Biochemist: The site on our target, a DUF6933 domain-containing protein from Bacillota, mixes greasy side chains with glutamates. How does a binder cover the former while accommodating the charges of the latter?

The target: MFIECTKKCSEAMKIKTNDVVPMKREPFYEWHANLFMFDRRKGVILMNNQTRYCIVLYGLKAEHFKKFESIVLSAIRETFLAEGFSENKVDTYMDNCGEVIYTKTHDRSILSQISEFLISITWEIEEFIPNDHLNLIELNRWVGNNLMCGTLGYAHPIDLLNKEMSKIEA

The starting minibinder: NYEEVKQLYKKARDLHYAIMEDREKYSKEDVALAEELYQLALQLSKDQGNKETISQMTELIKKLQ

A model of the two together, with the target as the first chain:
Amino acid sequence: MFIECTKKCSEAMKIKTNDVVPMKREPFYEWHANLFMFDRRKGVILMNNQTRYCIVLYGLKAEHFKKFESIVLSAIRETFLAEGFSENKVDTYMDNCGEVIYTKTHDRSILSQISEFLISITWEIEEFIPNDHLNLIELNRWVGNNLMCGTLGYAHPIDLLNKEMSKIEA
Amino acid sequence: NYEEVKQLYKKARDLHYAIMEDREKYSKEDVALAEELYQLALQLSKDQGNKETISQMTELIKKLQ
């Protein structure tokens, strides 16, 4: 799985991004990640390159950035199960992700989509913050069902995610 | 202020999304209203010096045109 980090995001993780460019892009197994601030706390938004489906992590501290890979993988699994995908399909998706590789971002349209979504997210996030989890599962589901991707024909991210998950044979 | 920008943006976005889901149900006046609401949010964002909101409203207005 490629996690394409903005400079701010990779600096918060205290990592150097890998310069590897995949020979073949598999956008459903690639995510753009950007750091954001809300109410003086750090968050990370991950946007899927194929579906624009978002995973929002909030309240991240230095200890969480040390184990960022495991937090992201758990967040994707938890959120996809919450969307009602079968455990077998979600397990197959996670297995197909393979090793996590952190790279630089490559797609300005996805970065622009993240910035547009963050306007709505930061105005809605207060409804979801009283949560014991870093992964704001119900916010992720709200974003996927309520926001539209103008560059993808004004599709909702959940519709595109449903399409891609239906291709997985489990 | 900030709450007014939020409410104008939310109204504009909801109308914009409704238009894009079923363009045939909406008039030229409805499209003009969505643009007007974004323009009001843009003007208030400029008055507040909110660079991020200025950028986003500008791009959304272009998408309606």

Structural biologist: Substitutions in the binder probe that, each compared with the incumbent, the best design so far. Every structure and effect here is computed by prediction, not measured.

Biochemist: Is p.Thr58Asn tolerated without loss of affinity?

Structural biologist: Yes, predicted affinity is about unchanged. Neither threonine nor asparagine at this helix 3 position makes lasting contact with the target, and the starting design stays the incumbent.

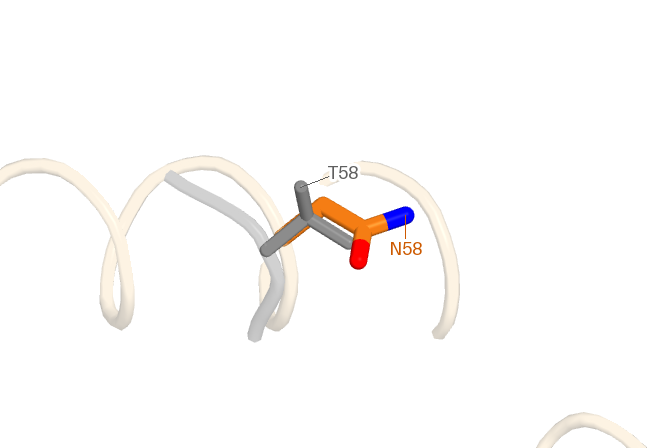
Close-up of p.Thr58Asn, with the old side chain gray and the new one orange; target residues, otherwise blue, are too distant to appear. In every panel, a dashed line is a polar contact in that particular model; the text goes by what most predictions agree on, which may be fewer bonds.

Biochemist: True or false: p.Gln56His weakens binding.

Structural biologist: True, as predicted. Gln56 in helix 3 rests against the target's Glu116 and Ile119. A rigid ring may fit there less well, but the variant cannot be placed reliably.

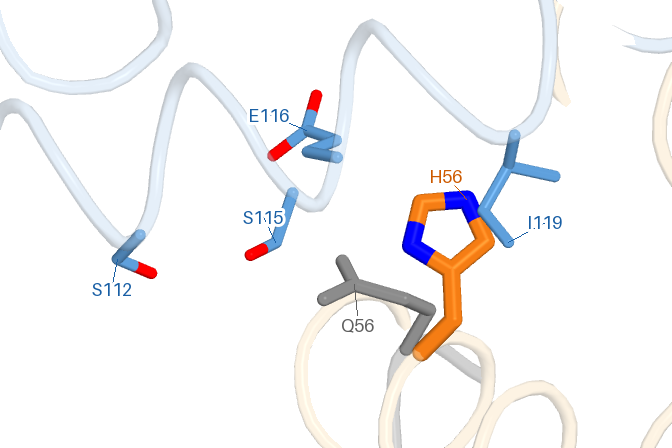
The p.Gln56His variant laid onto the incumbent's pose, with target Ser112, Ser115, Glu116 and Ile119.

Biochemist: Is p.Lys63Tyr better, worse or the same as the incumbent?

Structural biologist: Worse in the prediction. Lys63, also in helix 3, forms a salt bridge with target Glu116, which neutral tyrosine cannot do. That may explain the loss, though the variant's pose is uncertain.

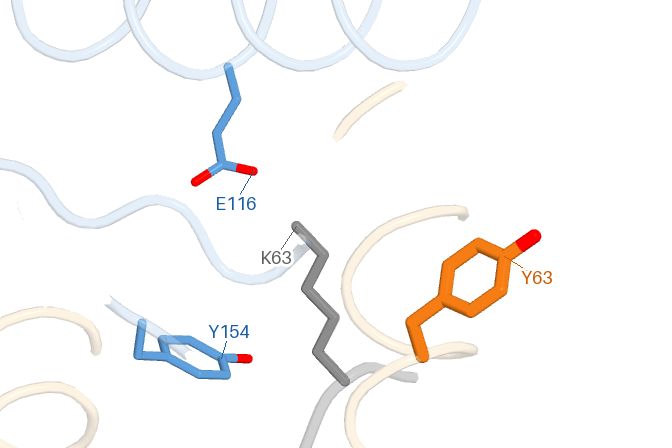
The p.Lys63Tyr variant laid onto the incumbent's pose, with target Glu116 and Tyr154.

Biochemist: With p.Arg13His, would binding suffer?

Structural biologist: Yes, it is expected to. From helix 1, Arg13 hydrogen-bonds to target Ser120 and lies against Leu147. Histidine gives no dependable pose, perhaps because it lacks arginine's reach and steady positive charge.

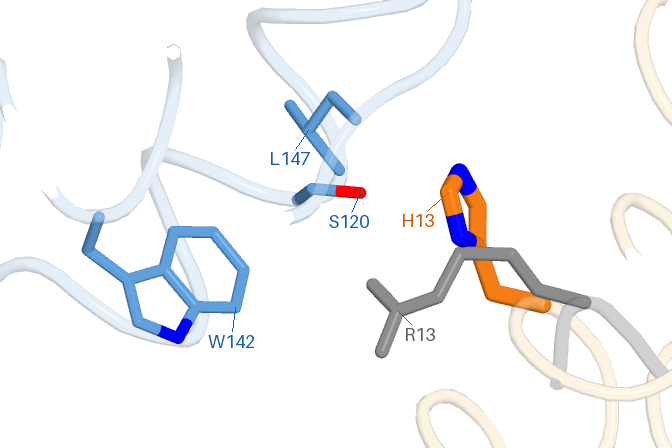
The p.Arg13His substitution with target Ser120, Trp142 and Leu147.

Biochemist: Is p.Arg13Pro an improvement or a regression?

Structural biologist: A predicted regression, again without a trustworthy pose. Proline cannot donate a hydrogen bond to target Ser120, and it probably distorts helix 1 as well.

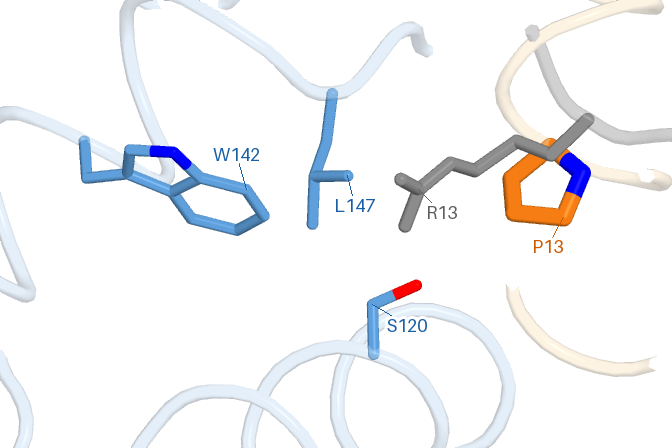
The p.Arg13Pro variant laid onto the incumbent's pose, with target Ser120, Trp142 and Leu147.

Biochemist: Does the binder tolerate p.Lys6Glu?

Structural biologist: No, modelled affinity drops. Lys6 in helix 1 lies along target Trp123 and hydrogen-bonds to its backbone. Glutamate leaves the docking uncertain; the target's nearby glutamates may repel it.

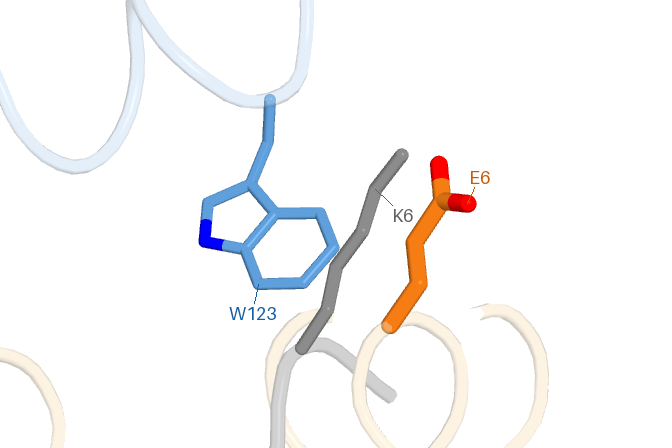
The p.Lys6Glu substitution with target Trp123.

Biochemist: True or false: p.Lys6Gln makes a weaker binder.

Structural biologist: False; predicted binding barely shifts, and lysine stays. Glutamine loses the backbone hydrogen bond but still leans on target Trp123. Since it resembles glutamate in size, the previous step's loss probably reflects negative charge.

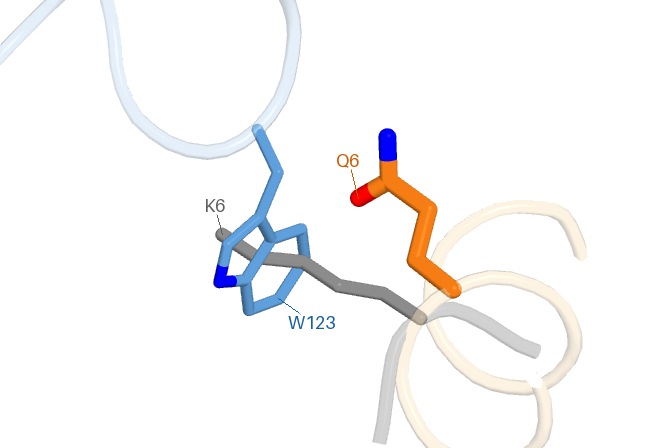
The p.Lys6Gln substitution with target Trp123.

Biochemist: Is p.Val5Asp better, worse or the same?

Structural biologist: Far better by prediction, and it becomes the incumbent. Both valine and aspartate at this helix 1 position only graze target Trp123, but the pose shifts. Binder Lys6 gains a salt bridge to target Glu127, Tyr9 settles against target Ser120, and Tyr38 hydrogen-bonds to target Glu116. Meanwhile, binder His16 loses its hydrogen bond to target Tyr154, and Gln56 leaves target Glu116 and Ile119. The gain plausibly comes from this reseating, though aspartate's own contacts do not explain why it happens.

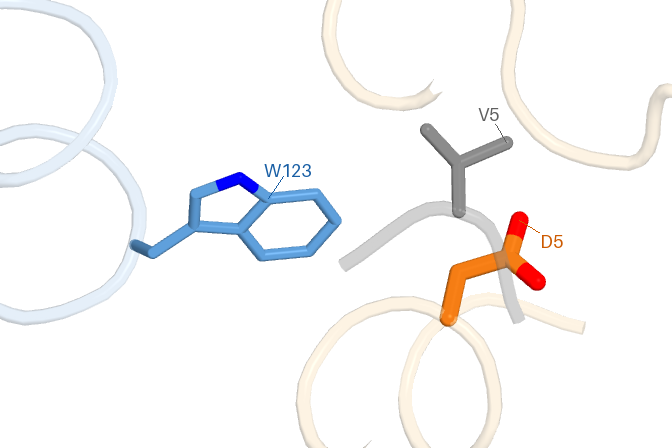
The p.Val5Asp substitution with target Trp123.

Biochemist: If p.Arg13Glu were made in this new incumbent, would binding suffer?

Structural biologist: Yes, predicted binding suffers greatly. Glutamate keeps the hydrogen bond to target Ser120 but loses arginine's packing against Trp142 and Leu147, and it puts an acid near target Glu124. Binder Tyr38 also leaves target Glu116, while Lys6 switches from target Glu127 to Glu126. The hydrogen bond alone seems insufficient.

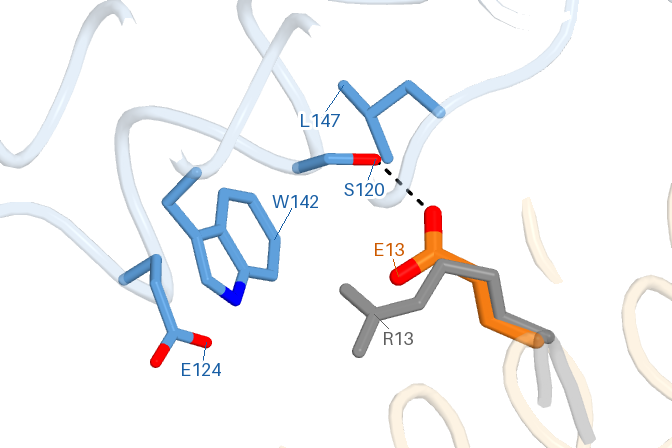
The p.Arg13Glu substitution with target Ser120, Glu124, Trp142 and Leu147.

Biochemist: And p.Arg13Ser: improvement or regression?

Structural biologist: A computed regression. Serine, presumably too short, holds none of arginine's contacts, and binder Lys6 loses its bond to the target's Trp123 backbone. New hydrogen bonds from binder Glu21, Arg23 and Glu35 to target His156, the Gly153 backbone and Tyr154, respectively, do not make up the difference.

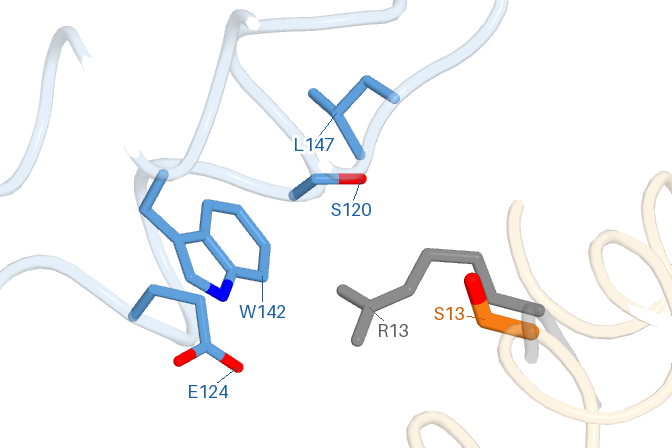
The p.Arg13Ser substitution with target Ser120, Glu124, Trp142 and Leu147.

Biochemist: Is p.Tyr17Trp tolerated without loss of affinity?

Structural biologist: No, predicted affinity falls. Tyr17 in helix 1 covers target Leu147 and Met148 and hydrogen-bonds to the Met148 backbone. Tryptophan extends that packing to Trp142 and Asn146 but loses the bond. Among other rearrangements, binder Arg13 loses its bond to target Ser120, so the larger ring may disturb more than it adds.

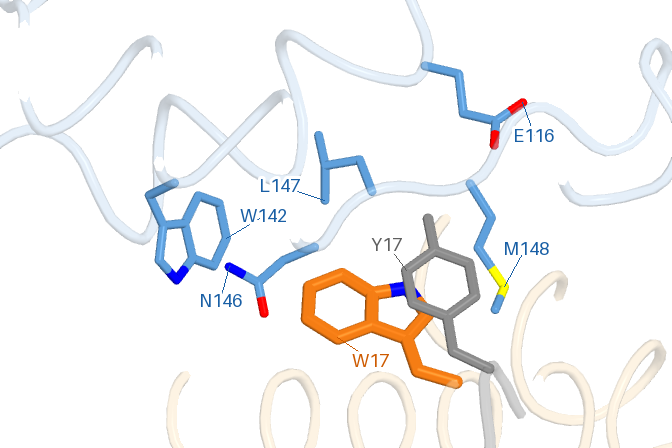
The p.Tyr17Trp substitution with target Glu116, Trp142, Asn146, Leu147 and Met148.

Biochemist: True or false: p.Arg23Lys weakens binding.

Structural biologist: False; modelled binding hardly moves, so the incumbent stands. Arg23 in helix 1 only brushes target Tyr154, and lysine has no persistent contact. Binder His16 regains its hydrogen bond to that tyrosine without evident benefit.

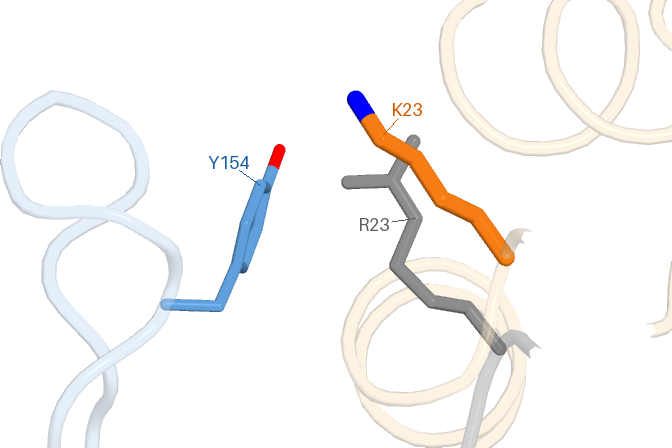
The p.Arg23Lys substitution with target Tyr154.

Biochemist: Does p.Lys10Arg come out better, worse or the same?

Structural biologist: Better in predicted binding, and it joins Asp5 in the incumbent. Both side chains reach from helix 1 to form salt bridges with target Glu124 and Glu127, so the contacts alone do not explain the gain. Arginine's broad guanidinium group may pair with carboxylates in a better geometry.

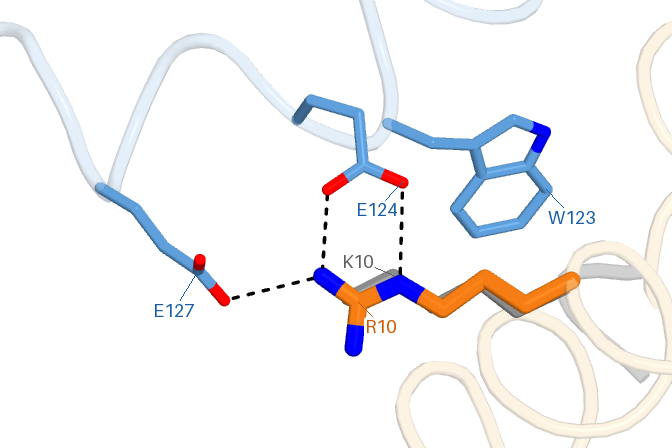
The p.Lys10Arg substitution with target Trp123, Glu124 and Glu127.

Biochemist: Would binding suffer from p.Lys6Glu in this background?

Structural biologist: Yes, the predicted loss is large. Lys6 now pairs with target Glu127 besides touching Trp123 and bonding to its backbone. Glutamate yields no reliable pose, consistent with an attraction turning into repulsion.

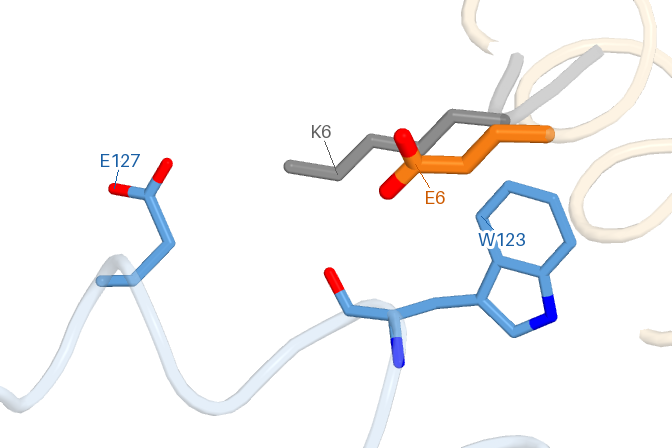
The p.Lys6Glu substitution with target Trp123 and Glu127.

Biochemist: Is p.Tyr38Phe an improvement or a regression?

Structural biologist: Neither; it is predicted to perform on par, and tyrosine stays. From helix 2, Tyr38 both touches and hydrogen-bonds to target Glu116. Phenylalanine keeps only the packing, suggesting that the hydroxyl is dispensable.

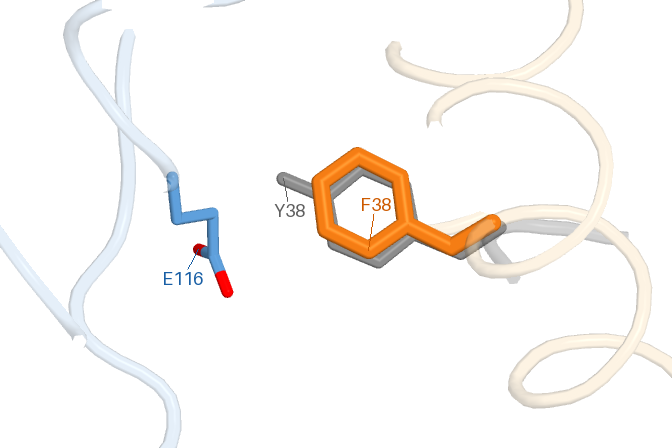
The p.Tyr38Phe substitution with target Glu116.

Biochemist: Is p.Tyr9Phe tolerated?

Structural biologist: Yes, predicted affinity even improves, and the substitution is carried forward. This helix 1 ring still sits against target Ile119, Ser120 and Trp123. Its hydrogen bond to Ser120 disappears, as does binder Lys6's bond to the Trp123 backbone. In such a greasy spot, stripping water from a hydroxyl may cost more than its bond repays.

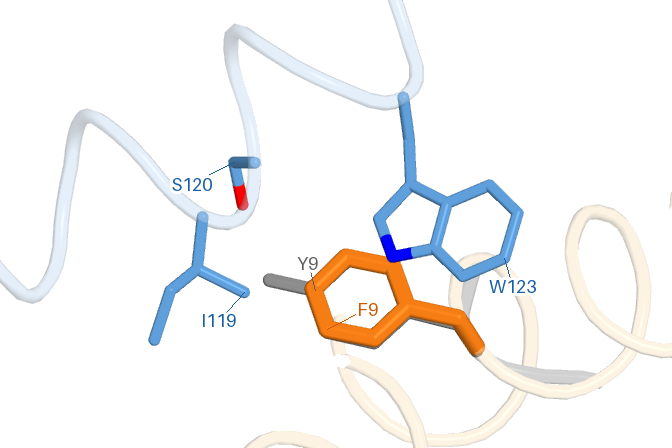
The p.Tyr9Phe substitution with target Ile119, Ser120 and Trp123.

Biochemist: True or false: with Phe9 in place, p.Arg13Glu weakens binding.

Structural biologist: True, computed binding is weaker. Here Arg13 bonds to target Ser120, pairs with Glu124 and rests on Trp142. Glutamate retains only the Ser120 bond. Binder Arg10 picks up contact with Trp142, apparently without compensating.

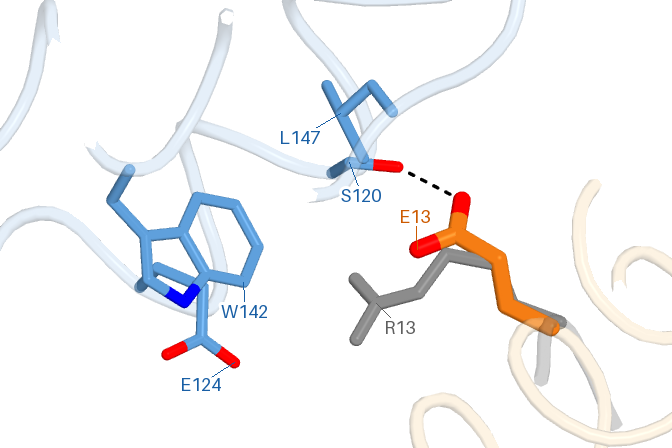
The p.Arg13Glu substitution with target Ser120, Glu124, Trp142 and Leu147.

Biochemist: Is p.Asp5Ile better, worse or the same?

Structural biologist: Far worse, by prediction. Isoleucine packs against target Trp123, which aspartate merely skims. However, binder His16 loses target Tyr154, and Tyr38 loses target Glu116. Binder Gln56 and Lys63 recover their starting contacts with target Ile119 and Glu116, respectively. Like valine, this branched hydrophobic residue seems to favor the poorer, original seating.

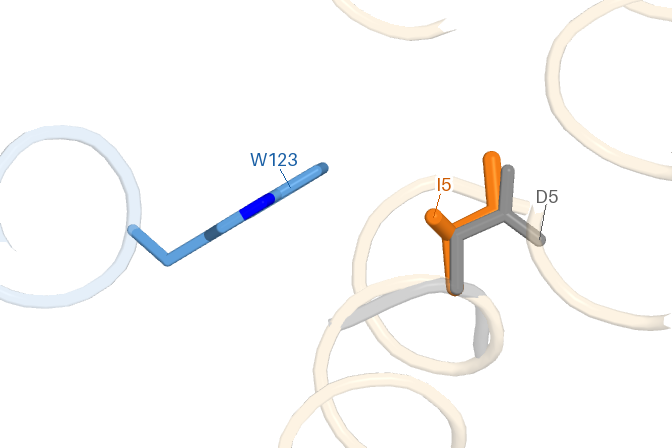
The p.Asp5Ile substitution with target Trp123.

Biochemist: If p.Tyr38His were made, would binding suffer?

Structural biologist: Yes, it is predicted to. Histidine keeps both the packing and the hydrogen bond with target Glu116, so its own contacts offer no explanation, although binder Arg13 loses its bond to target Ser120. Since phenylalanine is tolerated, a larger, less polar ring may be what matters.

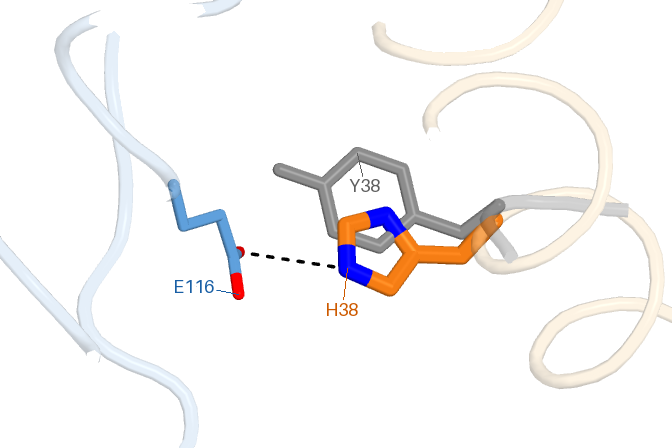
The p.Tyr38His substitution with target Glu116.

Biochemist: Which design is best overall?

Structural biologist: The one carrying p.Val5Asp + p.Tyr9Phe + p.Lys10Arg, with a confidently modelled interface and far better predicted binding than the start.

Its sequence: NYEEDKQLFRKARDLHYAIMEDREKYSKEDVALAEELYQLALQLSKDQGNKETISQMTELIKKLQ

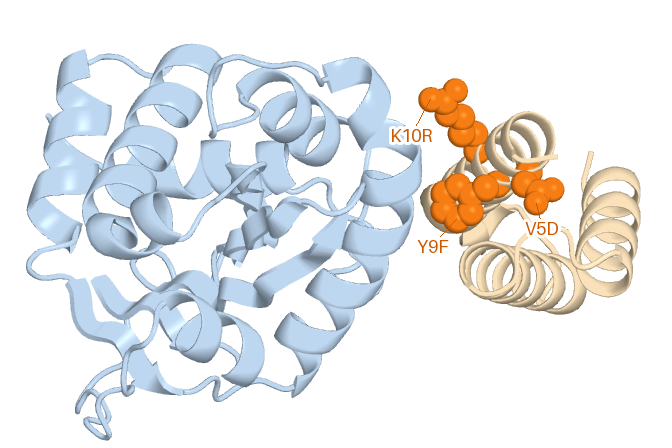
The whole final complex, with the target pale blue, the binder pale orange and the side chains from p.Val5Asp + p.Tyr9Phe + p.Lys10Arg as orange spheres.

Biochemist: So what does this target want from a binder?

Structural biologist: The predictions favor an interface carried by helix 1, with rings on the greasy patches and positive side chains facing the glutamates. Phe9 suits the target's Ile119, Ser120 and Trp123, and Tyr17 suits its Leu147 and Met148. Lys6 pairs with target Glu127, while Arg10 and Arg13 pair with target Glu124. Arg13 also reaches target Ser120 and Trp142, and it outperforms every replacement tried. Position 5 favors aspartate, apparently through the pose, and position 38 favors tyrosine or phenylalanine against target Glu116.

Several supporting contacts remain untested: binder His16 and Met20 on target Tyr154, Glu21 on target Met148, Leu42 on target Ile119, and Tyr2, Ser45 and Gln48 around target Trp123.

The predictions disfavor an acid at binder position 6 or 13, shorter residues at 13, valine or isoleucine at 5, tryptophan at 17 and histidine at 38, as well as histidine at 56 and tyrosine at 63 in the starting design. They also caution against extra hydrophobic bulk where it displaces contacts elsewhere.